A phenylalanine at the end of a helix, followed directly by two glycines, marked the site studied on this bacterial short-chain dehydrogenase. The glycines began a short loop, and neighboring strands completed the surface. The binder was an antibody Fv, with VH and VL residues numbered sequentially along each chain rather than by an antibody convention. All structures were predicted, and every effect came from comparing computed interface scores, not from measurement.

Target sequence: MPRKLEGKVAIVTGGNSGIGEVTVHLFAQEGASLAIMARREEQGKIVQAAVQAKGGTAEIIRCGVSKSDDIRDAVDKTVALFGGVDVLFNNAGGGGPQQFPNESLQ

Starting Fv: VH: QVQLVQSGAEVKKPGASVKVSCETSGYSITSQSLSWVRQAPGHGLEWMGWIYAKNGRTNYAQKLQGRVTMTTDTSTSTAYMELRSLRSDDTAVYYCARRHPSPNGRGYWGQGTLVTVSS VL: DIQMTQSPSSVSASVGDRVTITCRASQGIDTILAWFQHKPGKAPKLLIYAASRLQSGVPSRFSGSGSGTDFTLTISSLQPEDFATYYCQQMASTRRTFGQGTRLEIK

Predicted starting complex, target first:
Amino acid sequence: MPRKLEGKVAIVTGGNSGIGEVTVHLFAQEGASLAIMARREEQGKIVQAAVQAKGGTAEIIRCGVSKSDDIRDAVDKTVALFGGVDVLFNNAGGGGPQQFPNESLQ
Amino acid sequence: QVQLVQSGAEVKKPGASVKVSCETSGYSITSQSLSWVRQAPGHGLEWMGWIYAKNGRTNYAQKLQGRVTMTTDTSTSTAYMELRSLRSDDTAVYYCARRHPSPNGRGYWGQGTLVTVSS
Amino acid sequence: DIQMTQSPSSVSASVGDRVTITCRASQGIDTILAWFQHKPGKAPKLLIYAASRLQSGVPSRFSGSGSGTDFTLTISSLQPEDFATYYCQQMASTRRTFGQGTRLEIK
Repeated sequence: MPRKLEGKVAIVTGGNSGIGEVTVHLFAQEGASLAIMARREEQGKIVQAAVQAKGGTAEIIRCGVSKSDDIRDAVDKTVALFGGVDVLFNNAGGGGPQQFPNESLQ
Repeated sequence: QVQLVQSGAEVKKPGASVKVSCETSGYSITSQSLSWVRQAPGHGLEWMGWIYAKNGRTNYAQKLQGRVTMTTDTSTSTAYMELRSLRSDDTAVYYCARRHPSPNGRGYWGQGTLVTVSS
Repeated sequence: DIQMTQSPSSVSASVGDRVTITCRASQGIDTILAWFQHKPGKAPKLLIYAASRLQSGVPSRFSGSGSGTDFTLTISSLQPEDFATYYCQQMASTRRTFGQGTRLEIK
């Protein structure tokens, strides 16, 4: 039986700490490829390395220079890297007035 | 198995438009982005852009902004690339491609479509 | 856009030779770089992804290295089927770019 997210691509905002970091590990454990949104890549690299050490796939997506475009930019970059996006987990909460729904968690 | 089949060769005059099709099979056209790449005679590969059918977003090479439109028709599983205001230096073989450079993406390419622009 | 500069533009070599092709990015791209082989009349073929990872089915005489801005493709012992044009491509940006290509010819 395939893992719940086998072959899927997920973006996790704020995936470098807290609930976001836990979510990254859970999604990777279920077979997803992870795009970890982080403003500074050094914070995300520790999470990325931990995922990779367990045989998972994760890449860091740096935030854009414009706050209004951060999610759209992350989707575009994730599509460029992984060919698609299946799940958007918006952990950042207070980052803006509009949030994308999380299909797998809603 | 994944297959990308392109429309046949075309001859165009400068100022005209061309629309190349790429029929996909073996995967859902909405599951992966599709890129267009061209090669002019005696020149290297040039990335033209990609379209992600799931959300309709496109990203085009800067030099082609305003002249290129990439679309999909999900009911026929077909992608299209339209290049307008053709010039002789648009003579090239045009490819559609589905690929992930990393991590473990499998690359699939159409057979290529020759577009010749001559007066 | 990120420019990719390959060198040399062409190389003449004999079967059995070791060949090295370099690619330089105009800004850092970490390891998000691929190498392609292109023969006339065929679609391009992916050889190396993530700068150094060999694509399945590609002979082990091909190897890639580098990170940041400087990257190298090496063919350790050239075979007759390796005469082709080679391209690097960055995918770190949403607007991908190819290098200008390196033509590998029979001496």

In the starting model, VH Q32, S33 and H100 gathered around the target's F82 and G83, while VH Y52 and K54 reached the loop from G84 to D86. VH W50 and R57, together with VL I32, T94 and R96, lay along the target helix that ends at F82. Each design was compared with the reference, meaning the best sequence so far, which was initially this Fv.

The first design, VH Y52→F in CDR-H2, ranked lower than the reference. The tyrosine had rested against the target's V79 and G84 and formed a hydrogen bond to the backbone of V85. Phenylalanine keeps the ring but lacks the hydroxyl, and the complex could no longer be placed with confidence. The hydroxyl may therefore have helped to fix the register of the interface.

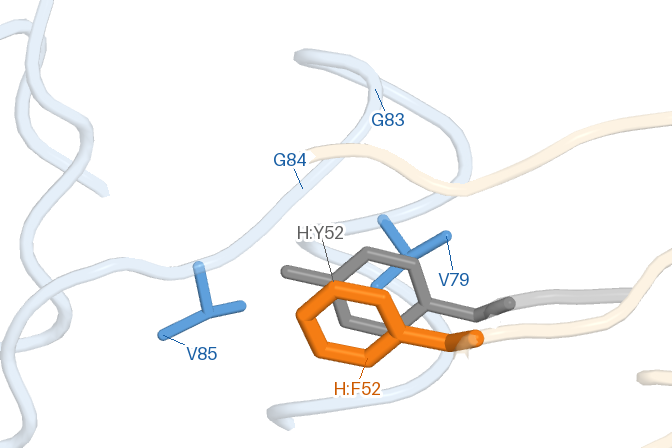
VH Y52→F beside target V79, G83, G84 and V85, with the old side chain in gray, the new one in orange and target residues in blue. Throughout, dashed lines are the polar contacts of just the one model drawn; a bond that most other predictions lack is treated as absent in the text.

VH Y52→W was computed to be unfavorable, and it too gave no reliable binding mode. Tryptophan can donate a hydrogen bond, but from a different point on a bulkier ring system. It probably could not reproduce the way tyrosine both covered V79 and reached V85 on the target.

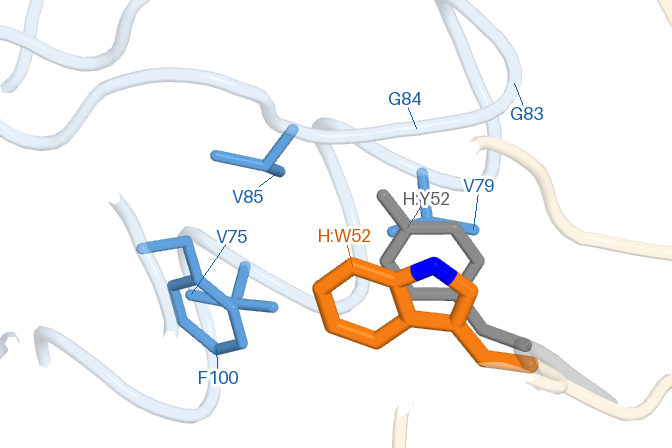
VH Y52→W with target V75, V79, G83, G84, V85 and F100.

In CDR-H3, VH P103→V left the ranking essentially unchanged. The proline had lain against the target's T57 and F82, whereas valine only grazed G7, G31 and S33. Meanwhile VH R99 gained a hydrogen bond to the backbone of target A80 and a contact with G83, which may have offset the loss. The proline was retained.

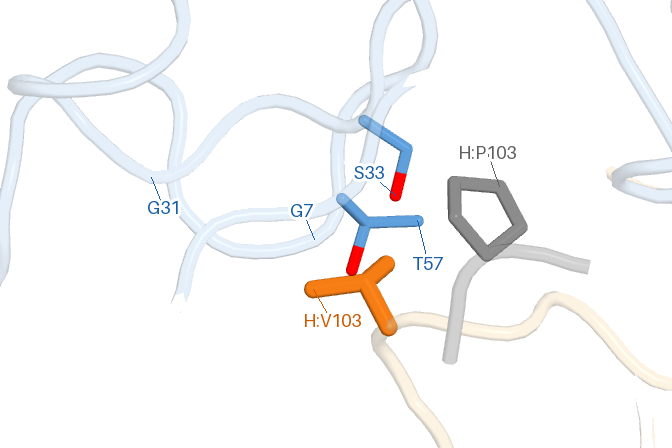
VH P103→V, with the old binder superimposed on the new pose, near target G7, G31, S33 and T57.

VH R99→M, in the same loop, was predicted to be helpful and became the reference. Neither the arginine in the previous reference nor the methionine touched the target consistently. The differences lay elsewhere: VH N104 settled against target G7 and VL I32 against E59, while VL D30 lost its salt bridge to R62 and came near the like-charged E59. These mixed changes do not explain the gain, although removing a charge at the base of CDR-H3 may have altered how the loop sat.

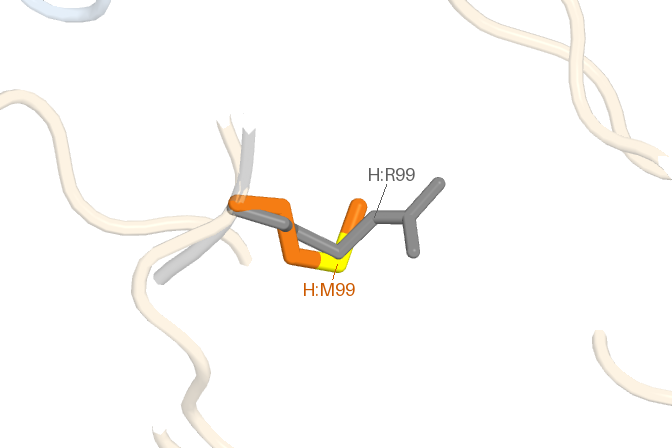
VH R99→M, with no target residue close enough to be drawn.

The next design added VH Q32→R in CDR-H1 and was superior by the score. Glutamine had simply leaned on the target's G83. Arginine kept that contact and added a salt bridge to D86 and a hydrogen bond to the backbone of G7. Its long, positively charged side chain appeared well suited to a spot offering both a carboxylate and backbone oxygen. In addition, VL R53 gained a hydrogen bond to the backbone of target G56, and VL D30 no longer crowded E59. The reference now carried VH Q32→R/R99→M.

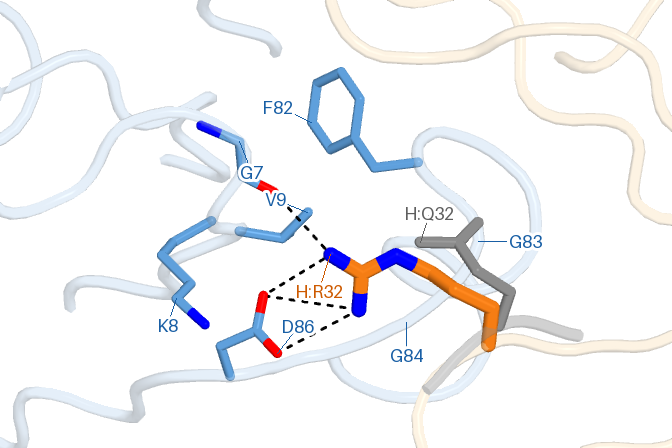
VH Q32→R among target G7, K8, V9, F82, G83, G84 and D86.

On this background, VH Y52→I ranked far lower, and the prediction settled on no dependable pose. Isoleucine is hydrophobic but short and branched, with neither a flat face for the target's V79 and G84 nor a polar tip for V85. Hydrophobicity alone seemed insufficient here.

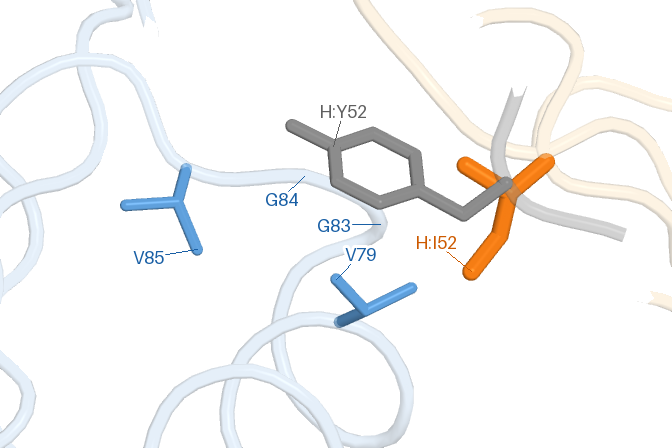
VH Y52→I beside target V79, G83, G84 and V85.

VH N104→P in CDR-H3 was predicted to be harmless, though it brought no advantage. In this reference the asparagine only brushed the target's E6, G7 and G31, while proline sat more closely against G7 and V9. The added nonpolar contact apparently counted for little, and asparagine stayed.

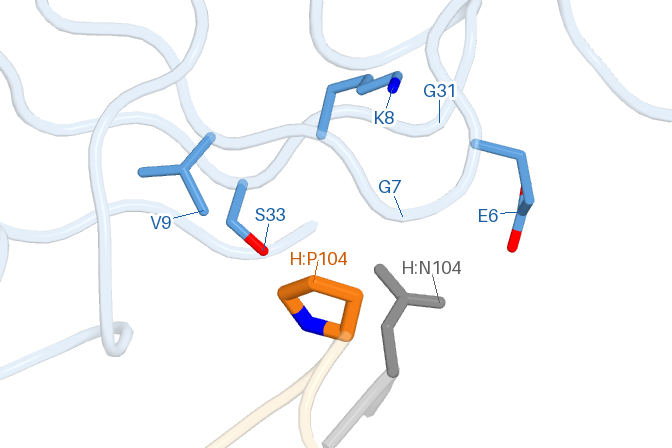
VH N104→P near target E6, G7, K8, V9, G31 and S33.

The design with VH Y52→K was markedly inferior by the score. Lysine kept none of the tyrosine's contacts with target V79, G84 and V85, and made only a glancing approach to Q106 as the Fv shifted. VH W50 lost its contact with target V79, and VH R57 its packing against D76. New contacts, including VH P101 with target F82, VL Y49 with E59 and a salt bridge from VL D30 to K77, did not compensate. A flexible hydrogen-bond donor thus seemed no replacement for a hydroxyl held on a rigid ring.

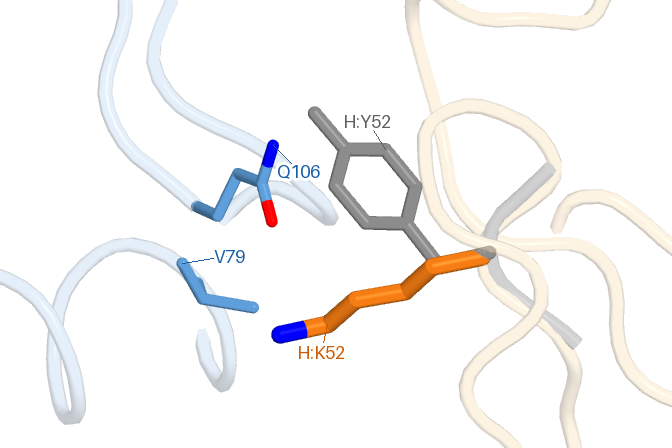
VH Y52→K, with the old binder superimposed on the new pose, shown with target V79 and Q106.

Reversing a charge with VH R32→E was computed to be strongly unfavorable. Glutamate still touched the target's G83, but the salt bridge to D86 and the hydrogen bond to G7 disappeared, as did the bond from VL R53 to target G56. A carboxylate cannot donate to a backbone oxygen and would be expected to repel D86. With arginine ranking above both glutamine and glutamate, this position appeared to favor a positive charge.

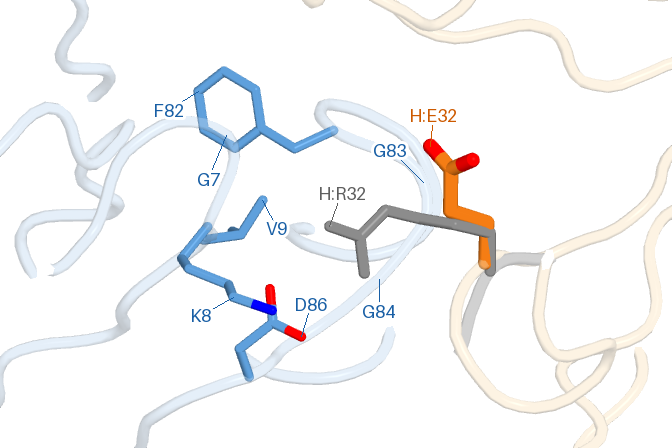
VH R32→E among target G7, K8, V9, F82, G83, G84 and D86.

VL R53→Y in CDR-L2 ranked level with the reference. Arginine had formed hydrogen bonds to target T57 and the backbone of G56, whereas tyrosine lay against Q52 and hydrogen bonded to it. VL I32 also lost contact with target E59. One set of peripheral interactions seemed to have been traded for another of similar value, and the substitution was not adopted.

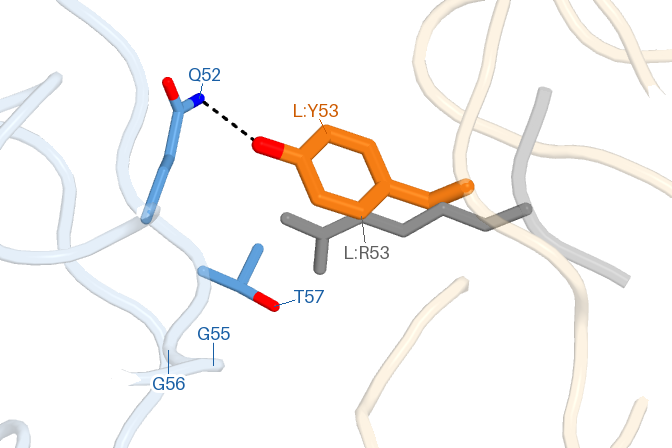
VL R53→Y near target Q52, G55, G56 and T57.

In CDR-L1, VL I32→R ranked higher. Isoleucine had touched the target's E59 and L81 but could offer nothing to the glutamate's charge. Arginine preserved both contacts while forming a salt bridge with E59 and a hydrogen bond to the backbone of I60, and VL M91 came to rest against target L81. The likely advantage was a side chain with a nonpolar stem for the leucine and a charged end for the adjacent strand. This substitution joined VH Q32→R/R99→M in the reference.

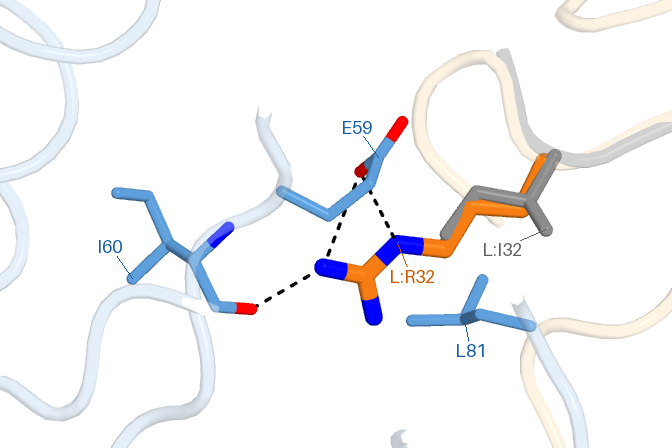
VL I32→R with target E59, I60 and L81.

VH K54→R in CDR-H2 made no appreciable difference to the score. Both residues hydrogen bonded to the backbone of target V85; the salt bridge that lysine had made with D86 in the starting model was already absent from this reference. Either basic side chain seemed adequate, and lysine was kept.

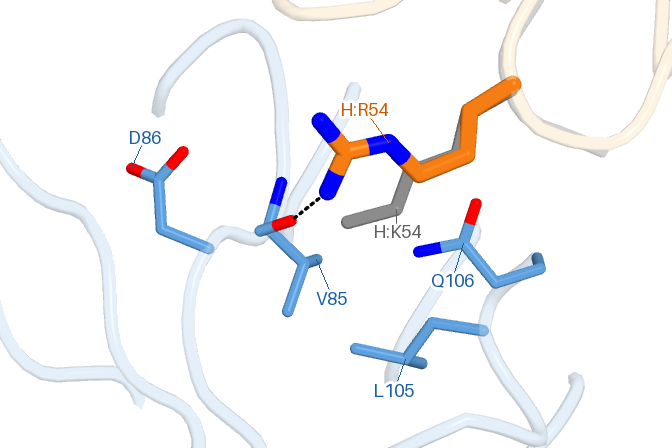
VH K54→R near target V85, D86, L105 and Q106.

The CDR-H1 substitution VH S33→A was computed to be neutral. The hydrogen bond between this residue and target G83 ran from backbone to backbone, so it survived removal of the serine hydroxyl. The position of the main chain probably mattered more than the choice between these small side chains, and the reference stood.

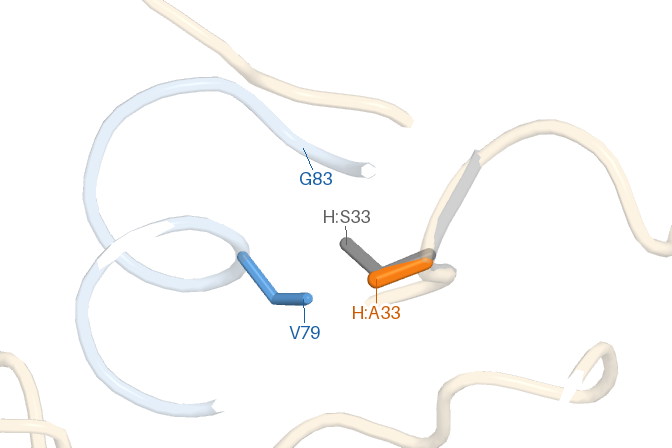
VH S33→A beside target V79 and G83.

With VH H100→N in CDR-H3, the rank was about the same as before. Histidine had fitted against the target's F82 and G83, which the smaller asparagine only skimmed, and VL R32 lost its close packing with target E59. The contacts do not explain why this looser fit went unpenalized. Histidine remained in place.

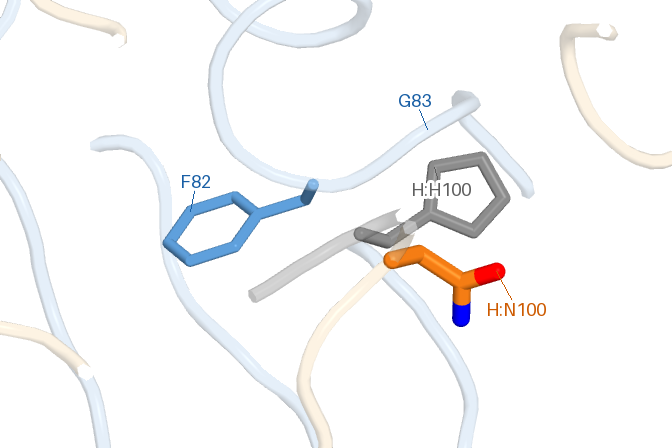
VH H100→N beside target F82 and G83.

VH S102→A, also in CDR-H3, was predicted to be neither helpful nor harmful. Serine had touched the target's F82, whereas alanine had no persistent partner. That small contact presumably contributed little, and the substitution was not carried forward.

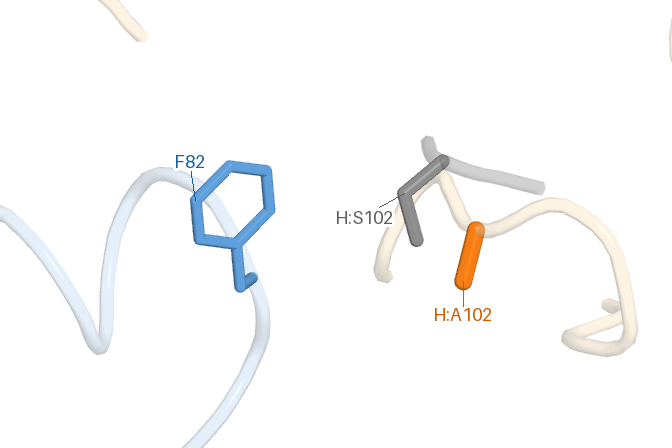
VH S102→A near target F82.

The best design overall therefore combined VH Q32→R/R99→M with VL I32→R. It ranked far higher than the starting Fv, and its interface was predicted with confidence.

Final Fv: VH: QVQLVQSGAEVKKPGASVKVSCETSGYSITSRSLSWVRQAPGHGLEWMGWIYAKNGRTNYAQKLQGRVTMTTDTSTSTAYMELRSLRSDDTAVYYCARMHPSPNGRGYWGQGTLVTVSS VL: DIQMTQSPSSVSASVGDRVTITCRASQGIDTRLAWFQHKPGKAPKLLIYAASRLQSGVPSRFSGSGSGTDFTLTISSLQPEDFATYYCQQMASTRRTFGQGTRLEIK

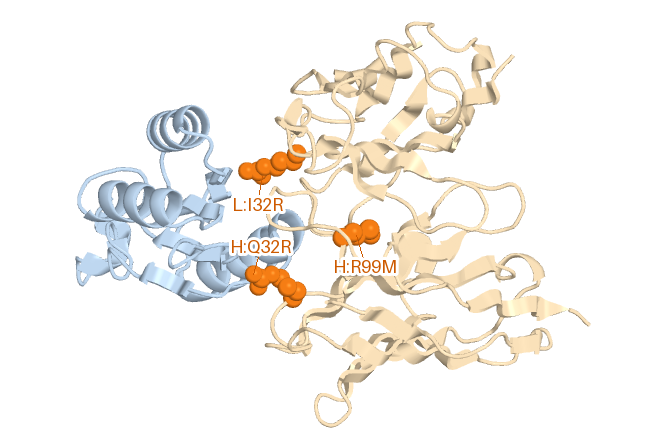
The final complex, with the target in pale blue, the Fv in pale orange and side chains that differ from the start as orange spheres.

Taken together, the predictions favored a binder that engaged the target's exposed backbone and its acidic side chains at once. Tyrosine was preferred at VH 52, covering target V79 and G84 while bonding to V85. Arginine was preferred at VH 32, between the target's D86 and G7, and at VL 32, where it served E59, I60 and L81. Methionine was favored over arginine at VH 99, for reasons that remained unclear. VH W50 and R57 and VL T94 and R96 stayed against the target helix in the final model, although their importance was not tested.

The models allowed more latitude elsewhere, accepting lysine or arginine at VH 54, serine or alanine at VH 33, tyrosine at VL 53 and the individual substitutions tried at VH 100 and 102 to 104. They argued against placing an acidic residue at VH 32, opposite the target's D86, and against exchanging VH Y52 for an aliphatic, basic or even another aromatic side chain.